# Designing a minibinder against a Thalassomonas hemerythrin domain

The starting design is a helical minibinder of 63 residues, set against a mostly helical surface of a hemerythrin domain-containing protein from Thalassomonas. All structures and outcomes here come from computational prediction, and none is an experimental measurement.

Target: MKLTAVTMNELMKGLQREHKGHKQLLTLLEGKLARLKQNIPLDFNLLNDAVNYIDNYAGRYHHPKEDIIYHYMVDNDLDPHKDFAKIIEEHNKLEQITSQVQTSLQSILLDAITSTSRFATELEEFIQIHQQHLHIEDTVVFPQIERGLTEEDWQKLLPQMPNQEDDPLFGTKVQAEYLELYHRLTKS

Starting binder: QSFIDEFFKDDPERKSIFEAAYDDFKEKYPDPSPEELEDYREFMARWFGLSREEVERMFRELS

Co-folded model of the target and the binder:
């Protein structure tokens, strides 16, 4: 149906825009990692804000939408290579890596003794696994969704999606936090 | 026939997906450092279930 096709396109375009924003933040964090490895002073409060933003946004907004679609693919035998099963598990690994980096940042901010080399390794792993995750979603996972789901599938899926009108200011607040964070990362 | 064609002979859609992922990487990183390229090869080998030798051979064909 025409309305279903428009709504499918808007949903998938929205997810892709969210990926683009994540990739931009991760690129800025690569710059901070390079400075850390060169022993150039960093604003660890800013790093903490960036990691927390990524954690909150991914866990509360982005991944829940994706996981609804991913579980549908698994449950309906549309996952012959187990890409969807693996990407669901990766969301848990992202949470674990993020929690490790958050703990290390709290130790640094409380002036606890923390190896700079160990933290740089943790931050590098955090950036790499998030970048690899987004790459696979954009190049392997999303194309299978776009080619593999019929209009009937989408008619079953769309009612399960979160209603973005539940908090009309939440989306605006999220965008404002992103822009503030982005500007702080580019200026420092 | 290339190694990639033979490896994916029974799954041309999987071949297309593999090639698209590689093309996207090269667009973003047209001149990757040796470390960047090795990290990506290892990741793609793990994701697609390829041995190190298989992914190295595939990447040589695509480069």

The binder presents its second and third helices. From helix 2, R14 pairs with target D83, I17 rests against target V140 and Q144, and D24 meets target H135 and T139. Helix 3 contributes D39 and the aromatic residues Y40, F43, W47 and F48, while D11, in a loop, hydrogen-bonds to target H81.

Each variant makes substitutions in the incumbent, the best design so far, and is compared with it.

## 1. Y40S/F48H

Q: Binder Y40 lies against target H135 and hydrogen-bonds to it, while binder F48 touches target V140. What does Y40S/F48H do?

A: The pair is computed to be strongly unfavorable, and the starting design stays. No reliable binding pose emerges. Serine removes a ring and histidine puts polarity beside a nonpolar side chain, so either could be responsible.

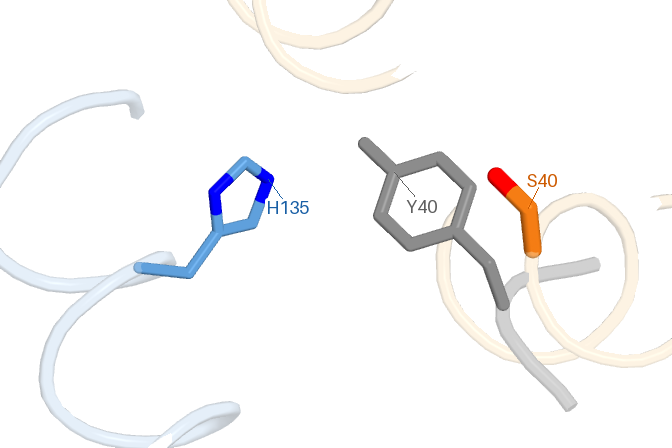
Y40S near target H135, with the old side chain gray, the new one orange and target residues blue. Dashes in these pictures mark polar contacts in a single prediction; the text counts only contacts that most of the models share.

## 2. Y40H

Q: How does Y40H fare alone, exchanging the tyrosine that contacts target H135 for another ring?

A: It is computed to be unfavorable and is dropped. H40 keeps no consistent contact, and binder D39 loses its hydrogen bond to target Q128, although binder W47 gains packing against target D83. Histidine probably lacks the reach of tyrosine and its hydroxyl.

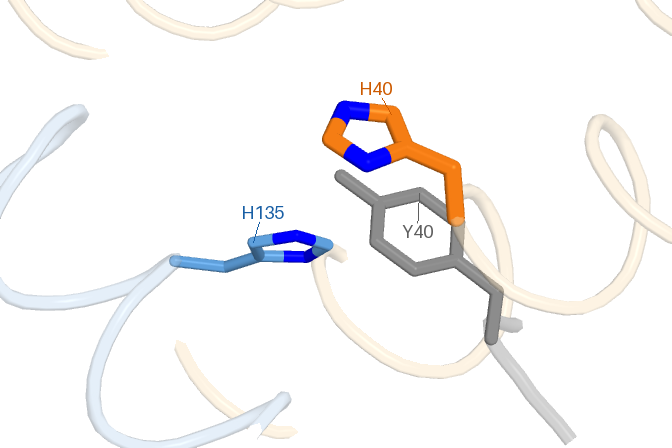
Y40H beside target H135.

## 3. S16E

Q: Binder S16, on helix 2, has no lasting contact with the target. What follows from S16E?

A: The substitution is computed to be strongly favorable, and this variant becomes the incumbent. E16 forms a salt bridge with target R147. The longer, negative side chain apparently reaches a positive partner that serine cannot use.

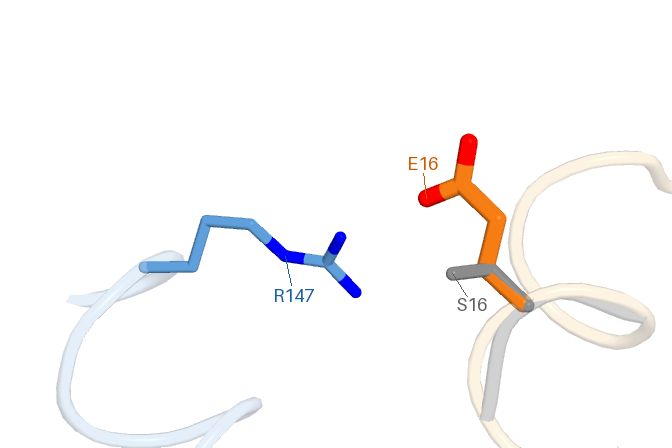
S16E with target R147.

## 4. A21L

Q: Binder A21 only grazes target H135, T139 and V140. What is the effect of A21L?

A: Leucine is computed to be highly unfavorable here and is not kept. It meets target H135, but the interface rearranges. Binder Y40 loses its hydrogen bond to that histidine, and binder I17 and D24 lose packing against target Q144 and T139, respectively. New polar links, from binder K28 to target E30 and Q131 and from binder R46 to target E90, do not compensate. The extra bulk likely displaces the binder.

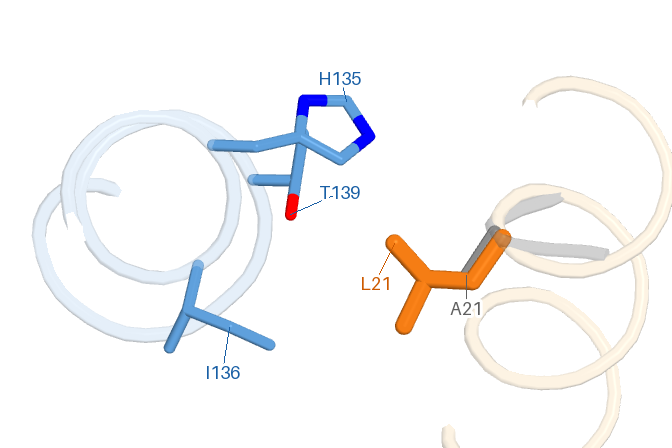
A21L with target H135, I136 and T139, the old binder laid onto the new pose.

## 5. S2R/E36R

Q: Neither binder S2, in a loop, nor binder E36, on helix 3, consistently touches the target. How does S2R/E36R compare?

A: Computed to be favorable, the pair enters the incumbent. R36 makes a salt bridge with target E30, while R2 finds no regular partner. Reversing the charge near an acidic residue is a plausible explanation, though neither substitution is tested alone.

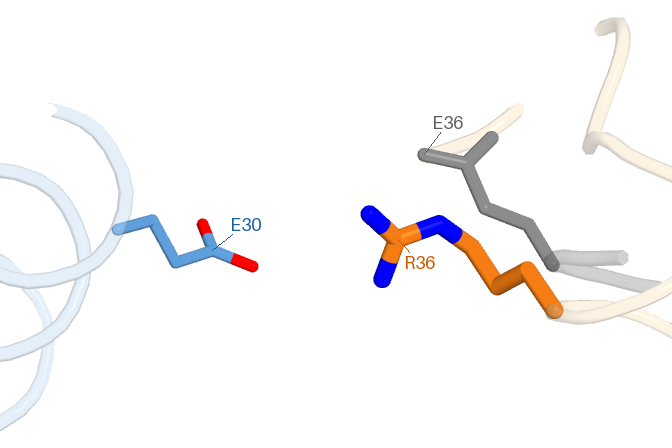
E36R with target E30.

## 6. I17L/D24K

Q: Binder I17 contacts target V140 and Q144, and binder D24 touches target H135 and T139, hydrogen-bonding to the histidine. What happens with I17L/D24K?

A: This combination is computed to be favorable and is carried forward. L17 keeps isoleucine's partners and adds target P143. K24 lies along both of aspartate's partners without the hydrogen bond, and binder R14 now sits near the similarly charged target K86. Broader packing by leucine may help, but its share cannot be separated from lysine's.

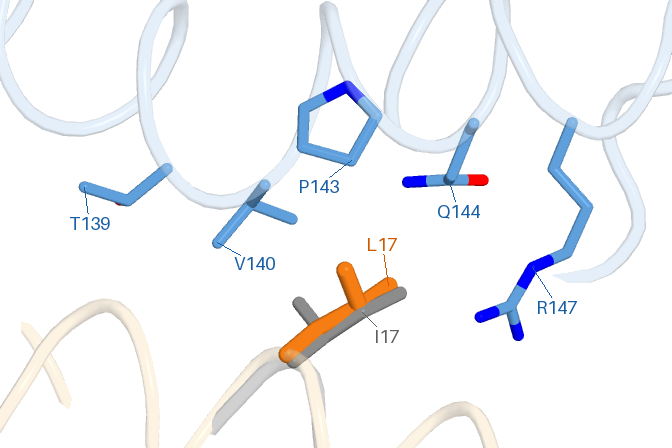
I17L among target T139, V140, P143, Q144 and R147.

## 7. W47N/F48V

Q: Binder W47 nestles among target D83, K86, I87, E90 and I136, with a hydrogen bond to D83 and a backbone one to K86. Binder F48 meets target V140. What comes of W47N/F48V?

A: The change is computed to be very unfavorable and is discarded. The model cannot place the binder with confidence. Shrinking both aromatic residues presumably removes too much nonpolar surface, though their separate costs are unknown.

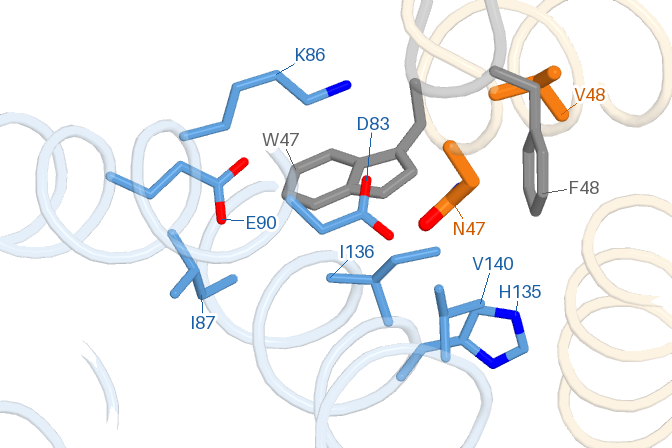
W47N/F48V laid onto the earlier design's pose, with target D83, K86, I87, E90, H135, I136 and V140.

## 8. F43L/M58I

Q: Binder F43 rests against target Q132 and I136, whereas binder M58, on helix 4, has no regular target partner. How does F43L/M58I perform?

A: The pair is computed to be about neutral, so the incumbent stands. L43 keeps phenylalanine's partners and I58 stays out of contact. Small shifts elsewhere seem to balance: for example, binder A21 gains packing against target T139, while binder W47 loses its hydrogen bond to target D83.

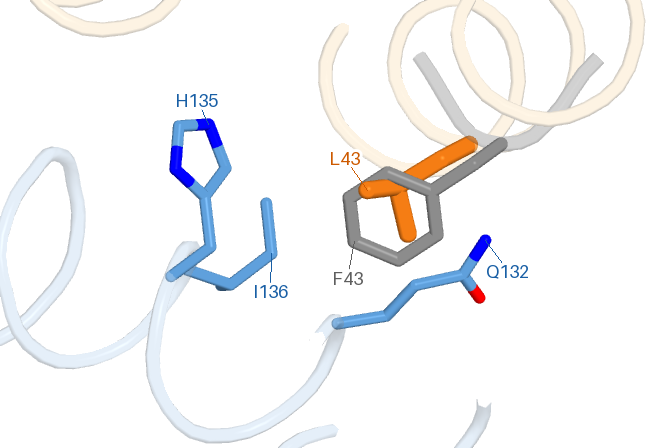
F43L with target Q132, H135 and I136.

## 9. K28N/F43L

Q: Binder K28 just brushes target Q131, and binder F43 contacts target Q132 and I136. What does K28N/F43L bring?

A: Its effect is computed to be essentially neutral, and it is not adopted. N28 has no persistent contact, L43 again meets both partners, and binder R14 is no longer close to target K86. Both F43L variants suggest that this spot accepts a nonpolar side chain without a ring.

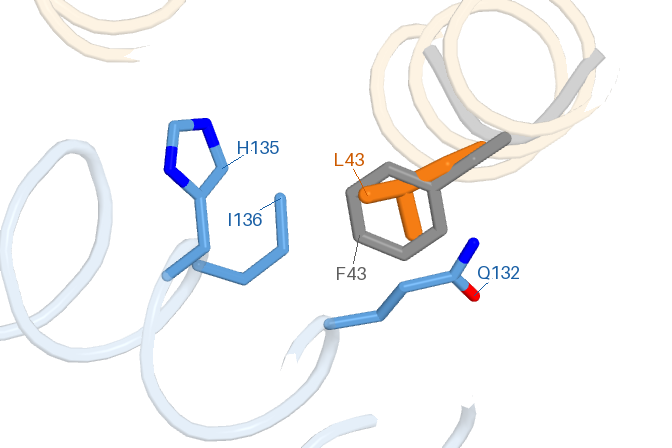
F43L in this variant, beside target Q132, H135 and I136.

## 10. E42K/V55A

Q: Binder E42, on helix 3, and V55, on helix 4, both lack stable target contacts. What is the result of E42K/V55A?

A: Together they are computed to be strongly unfavorable, leaving the incumbent in place. No dependable pose is found, which the contacts do not explain. Alanine might weaken the binder's own core, or the charge reversal might upset its electrostatics.

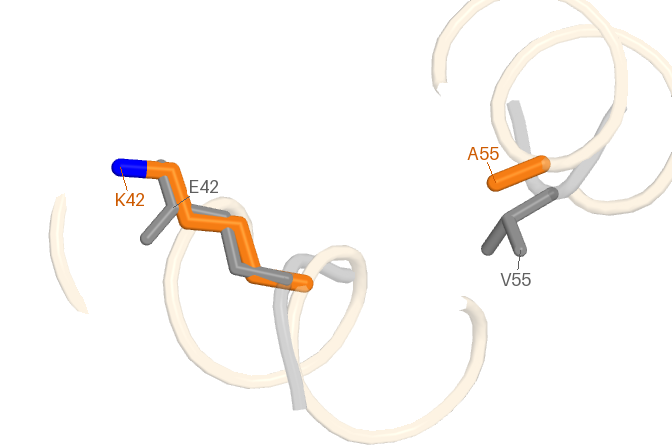
E42K/V55A laid onto the earlier design's pose, with no target residue close enough to be drawn.

## 11. D39Q/W47K

Q: Binder D39 hydrogen-bonds to target Q128, and binder W47 spans the patch around target I87 and I136. How does D39Q/W47K turn out?

A: The variant is computed to be highly unfavorable and is set aside. Its placement on the target is uncertain. Lysine has acidic neighbors available in target D83 and E90, but probably cannot replace a broad ring against the isoleucines. D39Q may also contribute.

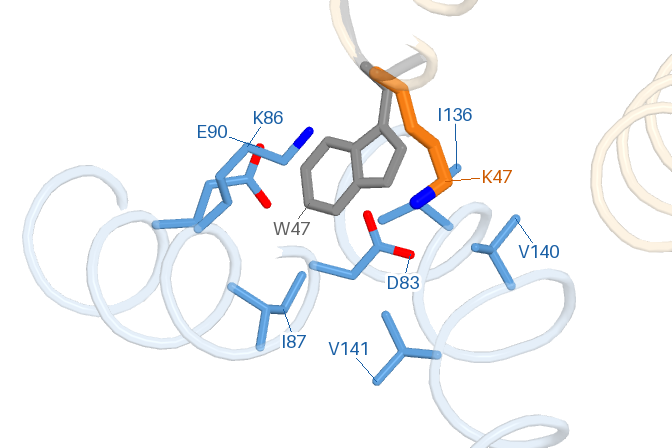
W47K laid onto the earlier design's pose, with target D83, K86, I87, E90, I136, V140 and V141.

## 12. E13W

Q: In the incumbent, binder E13 on helix 2 forms a salt bridge with target R147. What does E13W change?

A: Tryptophan is computed to be very unfavorable, so glutamate stays. W13 lies against target P143 and R147, but the original salt bridge is gone, as is the one from binder E16. This arginine seems better served by negative charge than by added bulk.

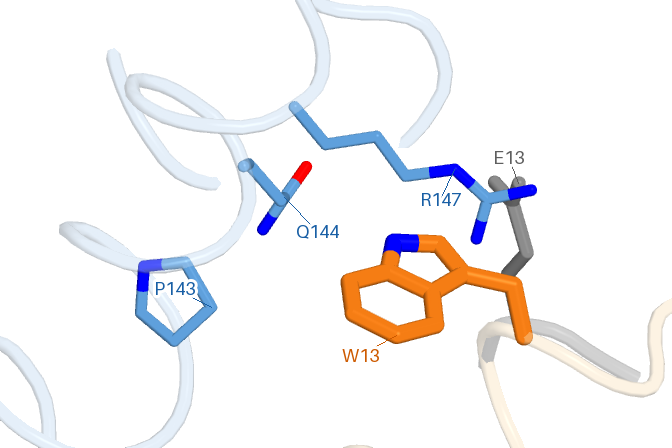
E13W with target P143, Q144 and R147.

## 13. L17V/A21Q

Q: Binder L17 contacts target V140, P143 and Q144, and binder A21 now has a backbone hydrogen bond to target H135. How does L17V/A21Q fare?

A: These substitutions are computed to be strongly unfavorable, and neither is kept. The prediction settles on no trustworthy pose. Valine may fall short of leucine's partners, and glutamine may crowd position 21, as leucine appears to in variant 4.

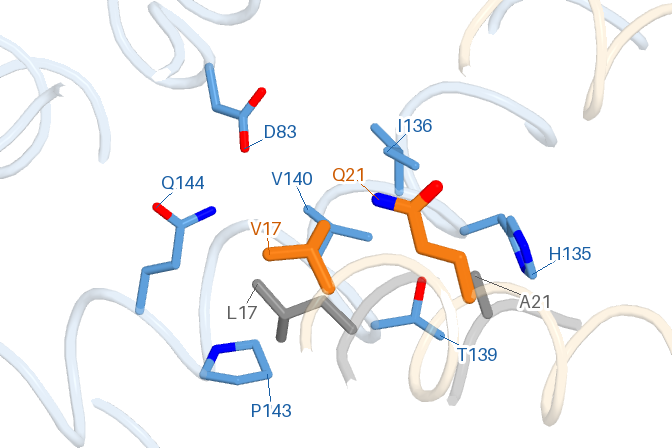
L17V/A21Q laid onto the earlier design's pose, with target D83, H135, I136, T139, V140, P143 and Q144.

## 14. L17V

Q: What does L17V do by itself to the leucine lying against target V140, P143 and Q144?

A: Even alone it is computed to be highly unfavorable, and the incumbent holds. V17 retains only target V140, and binder K24 loses its packing against target H135. Isoleucine and leucine both reach target Q144, so valine is probably too short.

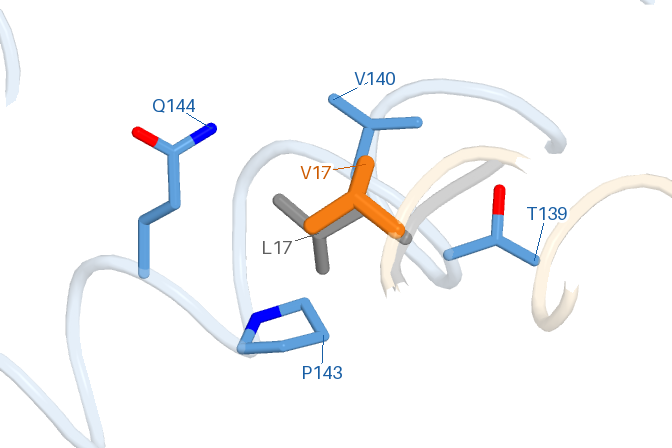
L17V with target T139, V140, P143 and Q144.

## 15. A21L/W47Q

Q: Binder A21 has its backbone hydrogen bond to target H135, and binder W47 covers target D83, K86, I87, E90 and I136. What follows from A21L/W47Q?

A: The pairing is computed to be very unfavorable and is not retained. No credible pose results. Glutamine offers much less nonpolar surface than tryptophan, but A21L is already costly alone in variant 4, so the loss cannot be assigned to W47Q.

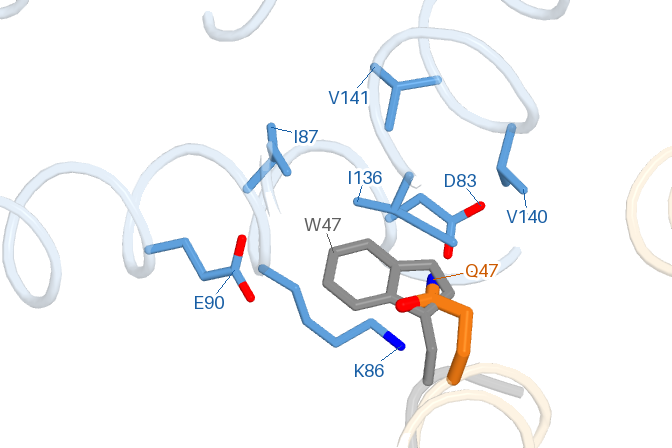
W47Q laid onto the earlier design's pose, with target D83, K86, I87, E90, I136, V140 and V141.

## What the target wants

The best design is variant 6, which carries S2R/S16E/I17L/D24K/E36R. Relative to the start, this set is computed to be strongly favorable, with a confidently predicted interface.

Final binder: QRFIDEFFKDDPERKELFEAAYDKFKEKYPDPSPERLEDYREFMARWFGLSREEVERMFRELS

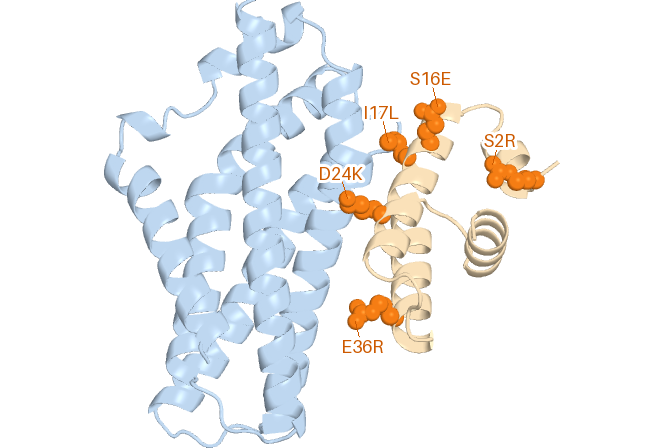
The final complex, with the target pale blue, the binder pale orange and side chains that differ from the start as orange spheres.

On binder helix 2, the predictions favor glutamates at 13 and 16 facing target R147, a nonpolar side chain with leucine's reach at 17 against target V140, P143 and Q144, and a small residue at 21. Binder K24 and R36 are compatible with this surface, but each arrives in a pair, and the link from R36 to target E30 is not a steady feature of the final model.

On binder helix 3, they favor tyrosine at 40 against target H135 and accept phenylalanine or leucine at 43 against target Q132 and I136. They also support keeping binder W47 by target I87 and I136, and binder F48 by target V140, although neither is changed alone. Binder D11, R14 and D39 supply polar links to target H81, D83 and Q128, respectively, whose individual worth is untested.

The predictions argue against shortening binder position 17, enlarging 21, trading the charge at 13 for bulk, or replacing the aromatic residues at 40, 47 and 48 with smaller or polar ones. Even residues that do not touch the target call for care, as E42K/V55A suggests.